The surface this nanobody covers is built from helices of a hemerythrin-like domain-containing protein from Nitrososphaerota. Small alanines lie there among acidic and basic side chains, offering both nonpolar patches to rest against and polar groups to hydrogen bond with. Every structure and every effect on binding described here comes from computation, and none has been measured.

The target sequence is: MSATEILREDHLHVKRLEHIIIKCYEALYREEDVPFSDIEKITMIITEFLDAIHHAREENSYFPCVGPSGDFEADVRKFLIEHEFGRKIAVQITHHLGKWKSGEEDREPVARFLRTYAIYLMDHLSKEDKFFDEAEKALDPAEEKEMSDYFLAAKAAAQRVDELVKEIDDLETRNWYRAEH

The starting nanobody, numbered straight along its chain rather than by an antibody scheme, is: QVQLVESGGGLVQAGGSLRLSCAASGRTSSIYIMGWFRQAPGKEREFVAAIFWSSGAAYYADSVKGRFTISRDNAKNTVYLQMNSLKPEDTAVYYCAALAAGGILEPGGGFAAYWGQGTQVTVSS

Modelled complex:
Amino acid sequence: MSATEILREDHLHVKRLEHIIIKCYEALYREEDVPFSDIEKITMIITEFLDAIHHAREENSYFPCVGPSGDFEADVRKFLIEHEFGRKIAVQITHHLGKWKSGEEDREPVARFLRTYAIYLMDHLSKEDKFFDEAEKALDPAEEKEMSDYFLAAKAAAQRVDELVKEIDDLETRNWYRAEH
Amino acid sequence: QVQLVESGGGLVQAGGSLRLSCAASGRTSSIYIMGWFRQAPGKEREFVAAIFWSSGAAYYADSVKGRFTISRDNAKNTVYLQMNSLKPEDTAVYYCAALAAGGILEPGGGFAAYWGQGTQVTVSS
Repeated sequence: MSATEILREDHLHVKRLEHIIIKCYEALYREEDVPFSDIEKITMIITEFLDAIHHAREENSYFPCVGPSGDFEADVRKFLIEHEFGRKIAVQITHHLGKWKSGEEDREPVARFLRTYAIYLMDHLSKEDKFFDEAEKALDPAEEKEMSDYFLAAKAAAQRVDELVKEIDDLETRNWYRAEH
Repeated sequence: QVQLVESGGGLVQAGGSLRLSCAASGRTSSIYIMGWFRQAPGKEREFVAAIFWSSGAAYYADSVKGRFTISRDNAKNTVYLQMNSLKPEDTAVYYCAALAAGGILEPGGGFAAYWGQGTQVTVSS
């Protein structure tokens, strides 16, 4: 697979996570039971899959390759800012989850930042998917192969992706996720 | 912004054990992954082990599986590498590494790798 195809495959899983986050904050606002461990699993997947693996691939390899090809430097800068914004929201989810667990707060700040993250992610993914279509046209097969070899040489990350996708599968079995309204 | 200091290297006989430590300081809340690399004389640096900071999930190079164990102490911002059943082939300078998020003003994006200065491990036959 090309590097662009690998990043698109990542986005397929990220869109599943987006839907999970939406179901989670809706359940919290309905005052339905969502175990703390399920919310902790969501934040772990954000931190490891989206930030440490997917965004690191983009920020350390894909964007540096595509940006200097001319017309993409402004797009790359905007995506880097959006990635930082997303990481800051994720920190807020974890922070308020800790306060809810200790009894210092109730569920609403967690639900609020989950909602904020989902809104951010929907907009961000939509723009990046269009960006991949244009960036792919500017990349040649040798550049795509060099980046994909770089992504796949990190065997620990590749193995972790498979485990994290299984965690997404598990979250999709939760009662609060599958509940119909 | 993240500083890494290794310790615990030294000389050990084949079959022996050694424990490396790496203490992180600075913006440690931005660390996502920590790990160990090594470089033998005349060879390229190679991956040894990594641990995801949030989950504790650990991963190893095939050459060290079953002999080395990576672990973390979140309270001390420290990662450890327990090296058992050491072989002469394990002789190298061992480097601690961290993958951490940087600010948007950093060249090349928000993530950066940080490296320690290295600690020598020598395994005698």

At the outset, the binder's CDR1 meets the target around Ala52, its CDR2 spans target Glu48 and Arg160, and its CDR3 reaches across to target Glu59, Glu84 and Arg87. Each candidate is made from the best design so far and compared with it.

The first candidate combines S55G, Y59F and F111V. Binder Ser55 hydrogen bonds to target Glu48 and Arg160, while binder Tyr59 lies against target Ala156, Gln159, Arg160 and Glu163 and hydrogen bonds to Glu163. Binder Phe111 covers target Asp51, Ala52, His55, Ala56 and Arg87, with a backbone hydrogen bond to target Glu59. Next to the starting design, this variant is predicted to bind far worse. No reliable complex emerges, so there are no new contacts to inspect. Removing two hydroxyls and a large ring may take away too much at once, and the mutations are not carried forward.

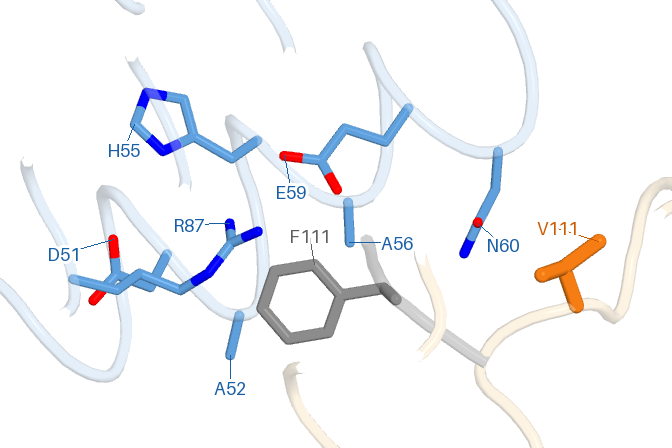
F111V laid onto the earlier pose near target Asp51, Ala56 and Arg87, with the old side chain in gray, the new one in orange and target residues in blue. Dashes in these pictures mark polar contacts in a single prediction; the description keeps to bonds found in a majority of the models.

The next candidate carries F52T, Y59D and G102D. Binder Phe52 rests on target Glu48, Ile53 and Arg160, Tyr59 is bonded to target Glu163, and binder Gly102 just grazes target Glu84. With these mutations, affinity will probably fall sharply. The model cannot place the binder with any certainty. Two aromatic surfaces are gone, and each new aspartate would sit near a target glutamate, so lost packing and charge repulsion are both plausible causes.

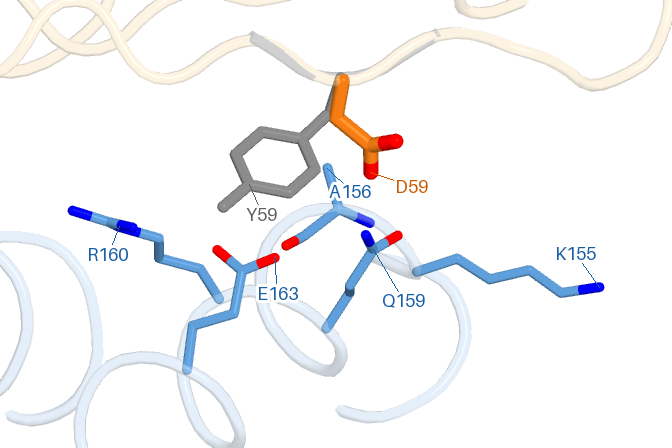
Y59D laid onto the earlier pose, beside target Ala156, Gln159, Arg160 and Glu163.

S55R, Y59S and G108R come next. Binder Ser55 and Tyr59 flank target Arg160, whereas binder Gly108 has no lasting contact. Per the model, binding moves steeply downward from the starting design. The binding position is again unresolved. An arginine at 55 could crowd and repel target Arg160, and a serine at 59 is probably too short to stand in for tyrosine.

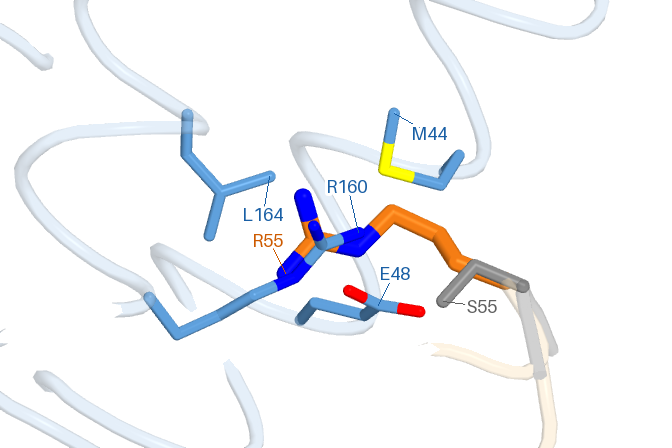
S55R laid onto the earlier pose, among target Met44, Glu48, Arg160 and Leu164.

Another candidate joins Y32F, S54N and G102Y. Binder Tyr32 lies over target Thr47, Asp51 and Ala52, binder Ser54 hydrogen bonds to target Glu48, and Gly102 is at the edge of target Glu84. Introduced together, these mutations are expected to impair binding severely. Without a dependable structure the cause stays open, although a tyrosine in place of glycine could demand room or a backbone shape that the loop cannot supply.

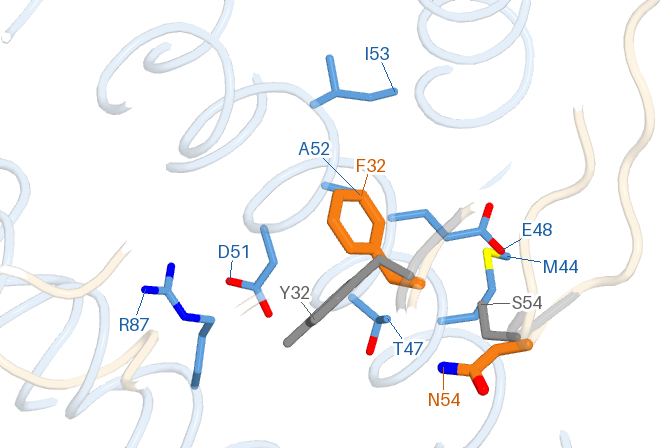
Y32F and S54N laid onto the earlier pose, near target Thr47, Glu48, Asp51 and Ala52.

The following candidate has Y59R, G102R and G108Y. Of the binder residues replaced, only Tyr59 makes substantial contact, along the target stretch from Ala156 to Glu163. Against the starting design, the variant is predicted to bind much more weakly. It too lacks a trustworthy pose. Arginine at 59 might pair with target Glu163, but it would also bring a positive charge beside target Arg160, and losing two glycines may restrict CDR3. The starting design remains the best so far.

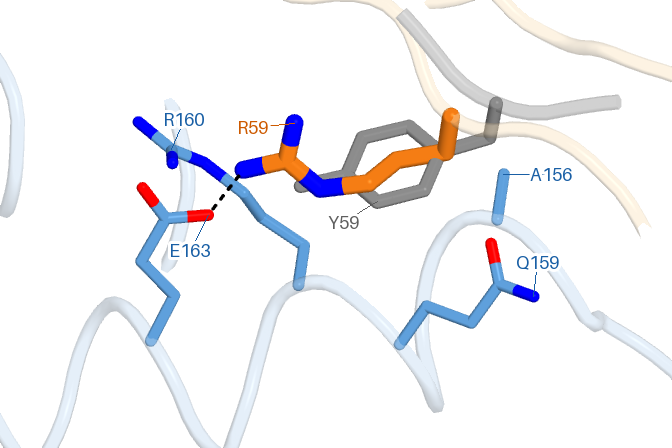
Y59R with target Ala156, Gln159, Arg160 and Glu163.

A113Y is tried alone, at a CDR3 position where the binder's alanine has no consistent contact with the target. Here affinity will probably increase. The new tyrosine brushes target Asn60 and Tyr150, and binder Ile104 gains a backbone hydrogen bond to target Glu84. The larger side chain may extend the edge of the interface and help settle the loop, though such light contacts explain the gain only in part. A113Y is kept, making this the best design so far.

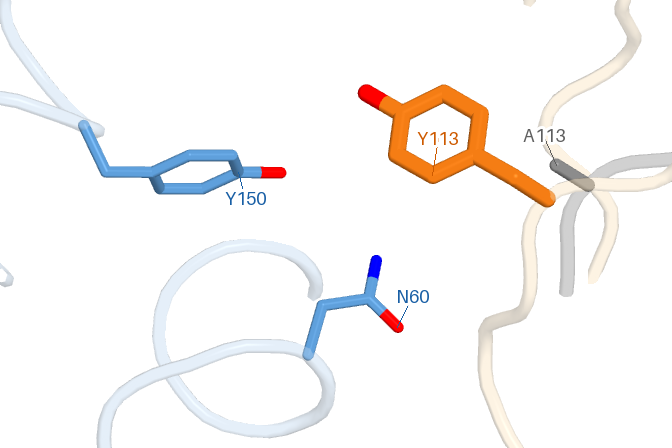
A113Y with target Asn60 and Tyr150.

F111A is also tried alone. It removes the binder ring that covers target Asp51, Ala52, His55, Ala56, Glu59 and Arg87. Modelled binding moves downward relative to the A113Y design. The alanine still touches target Ala56, and its backbone bonds to Glu59 and Asn60, but the broader coverage is lost. Binder Ile104 also loses its contact with target Leu80 and its bond to Glu84. In this setting the ring appears to both fill space and support the rest of CDR3, and Phe111 stays.

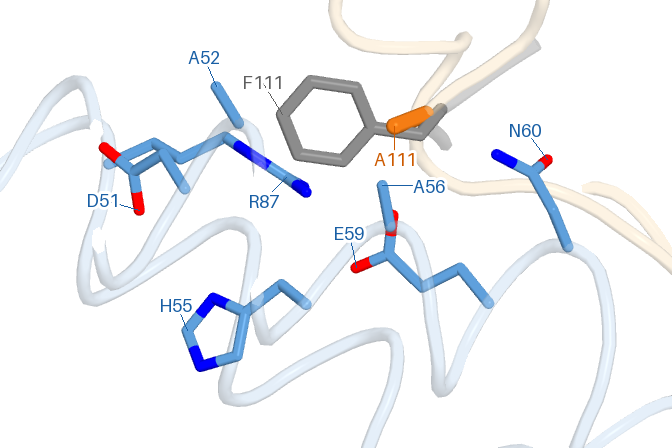
F111A with target Asp51, Ala52, His55, Ala56, Glu59, Asn60 and Arg87.

The next candidate brings together Y32T, Y59F and G102F. Binder Tyr32 covers target Thr47, Asp51 and Ala52, Tyr59 bonds to target Glu163, and Gly102 now has no stable contact. In this binder, the set is predicted to weaken binding greatly. Thr32 hardly reaches target Ala52, and Phe102 only skims target Glu84 and Arg87. Phe59 keeps the tyrosine's neighbors but cannot form its hydrogen bond, and binder Ser55 loses its bond to target Arg160. New framework contacts with target Leu152 and Lys155 apparently do not make up for these losses.

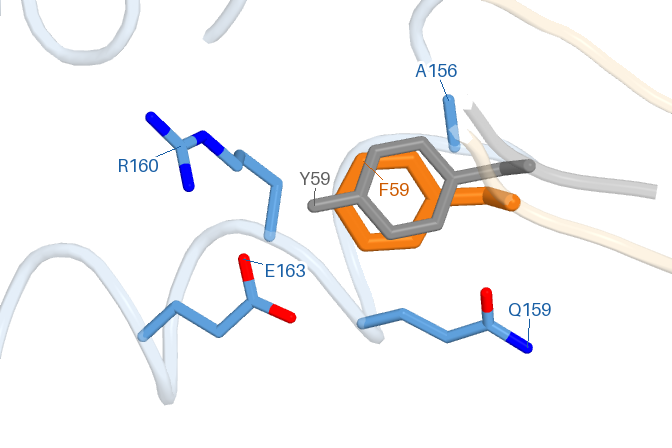
Y59F against target Ala156, Gln159, Arg160 and Glu163.

Y32V, S54L and F111Y change all three loops: binder Tyr32 over target Thr47, Asp51 and Ala52, Ser54 at its bond to target Glu48, and Phe111 on the patch around target Ala56. Beside the best design so far, this variant is expected to bind far worse. Val32 retains only target Ala52, and Leu54 trades the hydrogen bond for contact with target Met44 and Thr47. Tyr111 no longer lies against target Ala52 or His55, and the Ile104 bond to target Glu84 disappears. The added nonpolar contact at 54 seems too little to offset the rest.

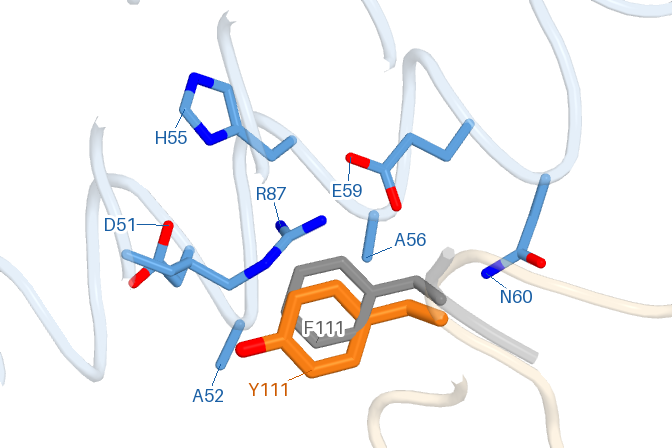
F111Y among target Asp51, Ala52, His55, Ala56, Glu59 and Arg87.

Y32N, G110N and F111L again replace the binder's two rings beside target Asp51 and Ala52, along with Gly110, which lightly touches target Glu59 and Arg87. Affinity will probably decrease a great deal. Asn32 bonds to the backbone of target Thr47, Asn110 meets target Leu80, and Leu111 preserves most of the phenylalanine's contacts. However, binder Ala101 loses target Arg87, and Ile104 loses both Leu80 and the bond to Glu84. Asn110 may be displacing Ile104, showing how a local gain can cost contacts elsewhere in a loop.

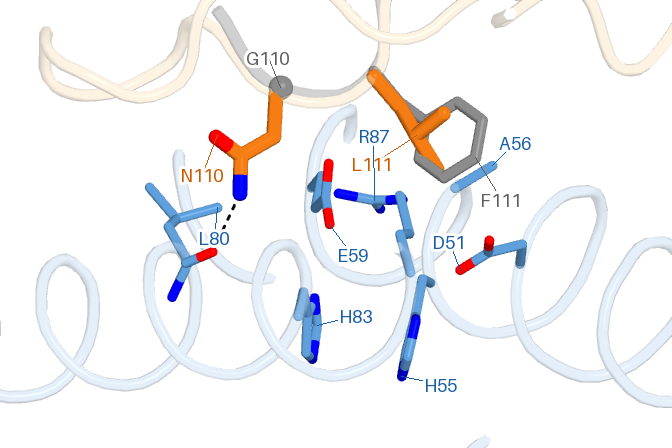
F111L and G110N near target His55, Ala56, Glu59, Leu80 and Arg87.

A further candidate combines Y59F, L105G and Y113F. Binder Tyr59 bonds to target Glu163, Leu105 grazes target Glu84, and Tyr113 brushes target Asn60 and Tyr150. Computed binding moves far downward from the best design so far. The binder shifts position: its Phe59 now meets target Ile89, Gln92 and Phe113, its own Phe113 meets target Glu82 and Phe85, and Gly105 holds no contact. The lost hydroxyls may have helped fix the original orientation, though the glycine could also have loosened CDR3. The A113Y design still stands.

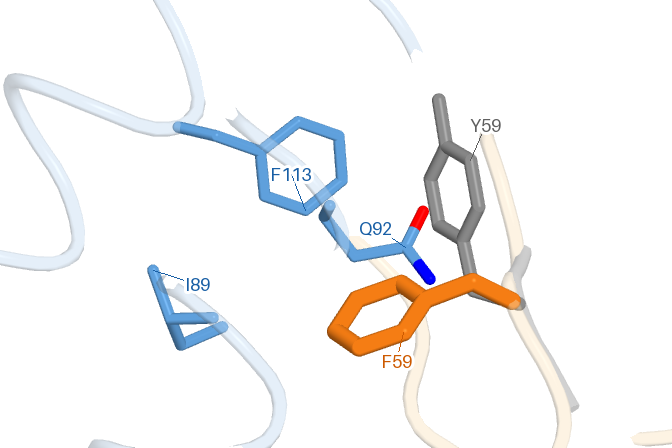
Y59F with the old binder laid onto the new pose, beside target Ile89, Gln92 and Phe113.

Next come Y32L, S54R and F111A. Binder Tyr32 contacts target Thr47, Asp51 and Ala52, Ser54 bonds to target Glu48, and Phe111 covers the patch around target Ala56. Together, these mutations are predicted to improve binding. Arg54 hydrogen bonds to the backbone of target Glu40 and Thr43 and to the Thr43 side chain, while lying along Met44 and Glu48. Leu32 keeps target Asp51 and Ala52, and Ala111 keeps Ala56 and Glu59. Binder Gly102 gains a backbone bond to target Arg87, although Ile104 loses Leu80.

A long, positive side chain suits this acidic stretch of helix, so Arg54 is an appealing explanation, but no candidate isolates it. Since F111A was unfavorable alone, its companions probably either outweigh its cost or change what fits at 111. All three mutations enter the best design so far.

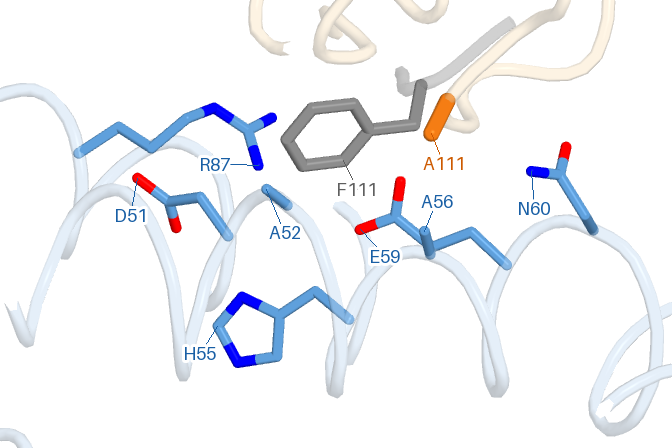
F111A with target Asp51, Ala52, His55, Ala56, Glu59, Asn60 and Arg87.

S29F changes a binder CDR1 serine that makes no regular contact with the target. Next to the best design so far, the variant is predicted to bind about equally well. The phenylalanine does not engage the target either, which likely explains the result, and an added backbone bond from binder Ala111 to target Asn60 brings no clear benefit. The mutation is not adopted on its own.

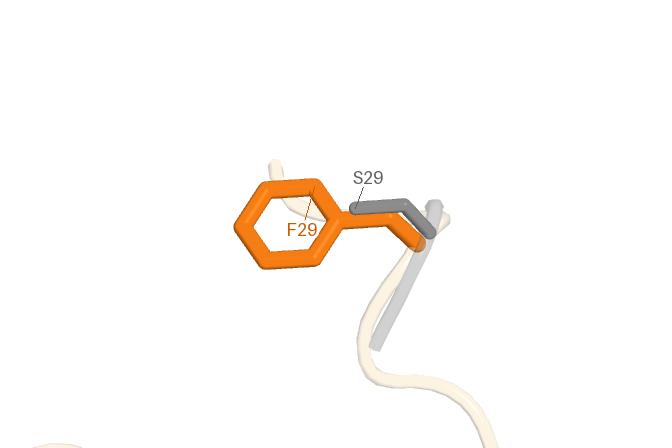
S29F, with no target residue close enough to be drawn.

R54Q, A57E and G109I alter binder Arg54 with its bonds to target Glu40 and Thr43, Ala57 resting on target Arg160, and Gly109 at the fringe of target Leu80. With this set, affinity will probably drop steeply. The model finds no convincing arrangement of the pair. Glutamine lacks arginine's reach and charge, and a glutamate at 57, though close to target Arg160, may be too large or be repelled by target Glu163. The mutations are left behind.

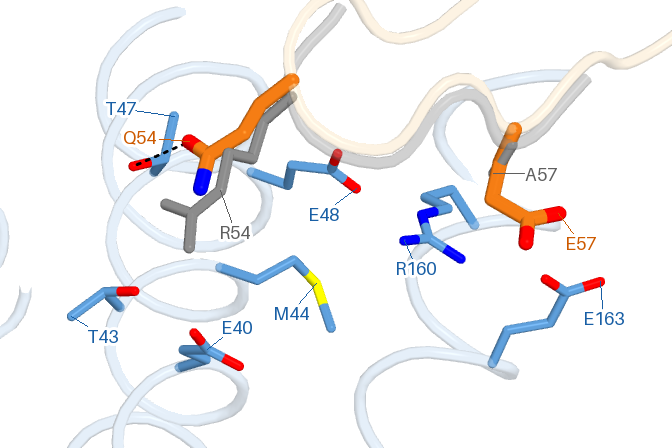
R54Q and A57E near target Glu40, Thr43, Glu48, Arg160 and Glu163.

Another candidate combines S29F with P107S and G109K. Binder Ser29 and Pro107 have no persistent target contact, and Gly109 only grazes target Leu80. Per the model, binding moves upward from the best design so far. None of the new side chains holds onto the target. Instead, binder Ile104 regains target Leu80, and Leu105 settles against target Glu84 with a backbone hydrogen bond. Because S29F alone made little difference, the likelier source is a reshaping of CDR3 by P107S, G109K or both. All three mutations are kept.

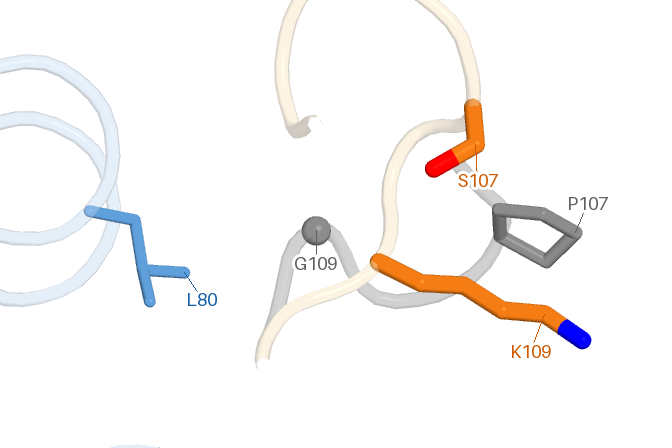
G109K and P107S, with target Leu80.

This candidate is the best design overall, carrying S29F, Y32L, S54R, P107S, G109K, F111A and A113Y. Its modelled interface is well defined, and it is predicted to bind far better than the starting nanobody.

Its sequence is: QVQLVESGGGLVQAGGSLRLSCAASGRTFSILIMGWFRQAPGKEREFVAAIFWRSGAAYYADSVKGRFTISRDNAKNTVYLQMNSLKPEDTAVYYCAALAAGGILESGKGAAYYWGQGTQVTVSS

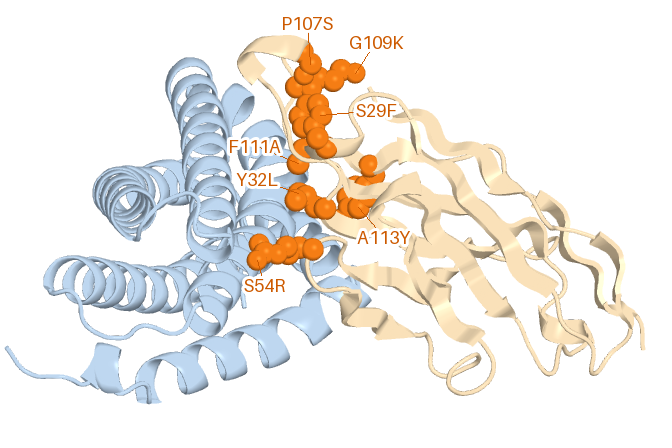
The whole final complex, with the target in pale blue, the binder in pale orange and the side chains that differ from the start as orange spheres.

For this target, the predictions favor a CDR2 that combines aromatic packing with hydrogen bonds. Binder Phe52 covers target Ile53, the small polar Ser55 bridges target Glu48 and Arg160, and a long, positive Arg54 reaches target Glu40 and Thr43. Binder Tyr59 supplies both a ring and a hydroxyl to target Arg160 and Glu163. Every candidate that replaced it is predicted to bind far worse, though each carried other mutations too.

Around target Ala52 and Ala56, the predictions favor nonpolar side chains such as binder Leu32, Ile33 and Leu99. Position 111 depends on its setting, with phenylalanine preferred over alanine until Leu32 and Arg54 accompany the change. Tyrosine at 113, beside target Asn60, is the one mutation shown to help by itself. The rest of CDR3 does best when binder Ile104 lies on target Leu80 and Ile81 and the loop's backbone bonds to target Glu59, Glu84 and Arg87.

The predictions argue against stripping the CDR2 hydroxyls at 55 and 59, replacing binder Gly102 with larger residues, or dislodging Ile104 and Leu105 from target Glu84, although this evidence comes largely from combined mutations. New acidic side chains near the target's glutamates also look risky, and binder Glu106 remains close to target Glu84 as an untested clash of like charges.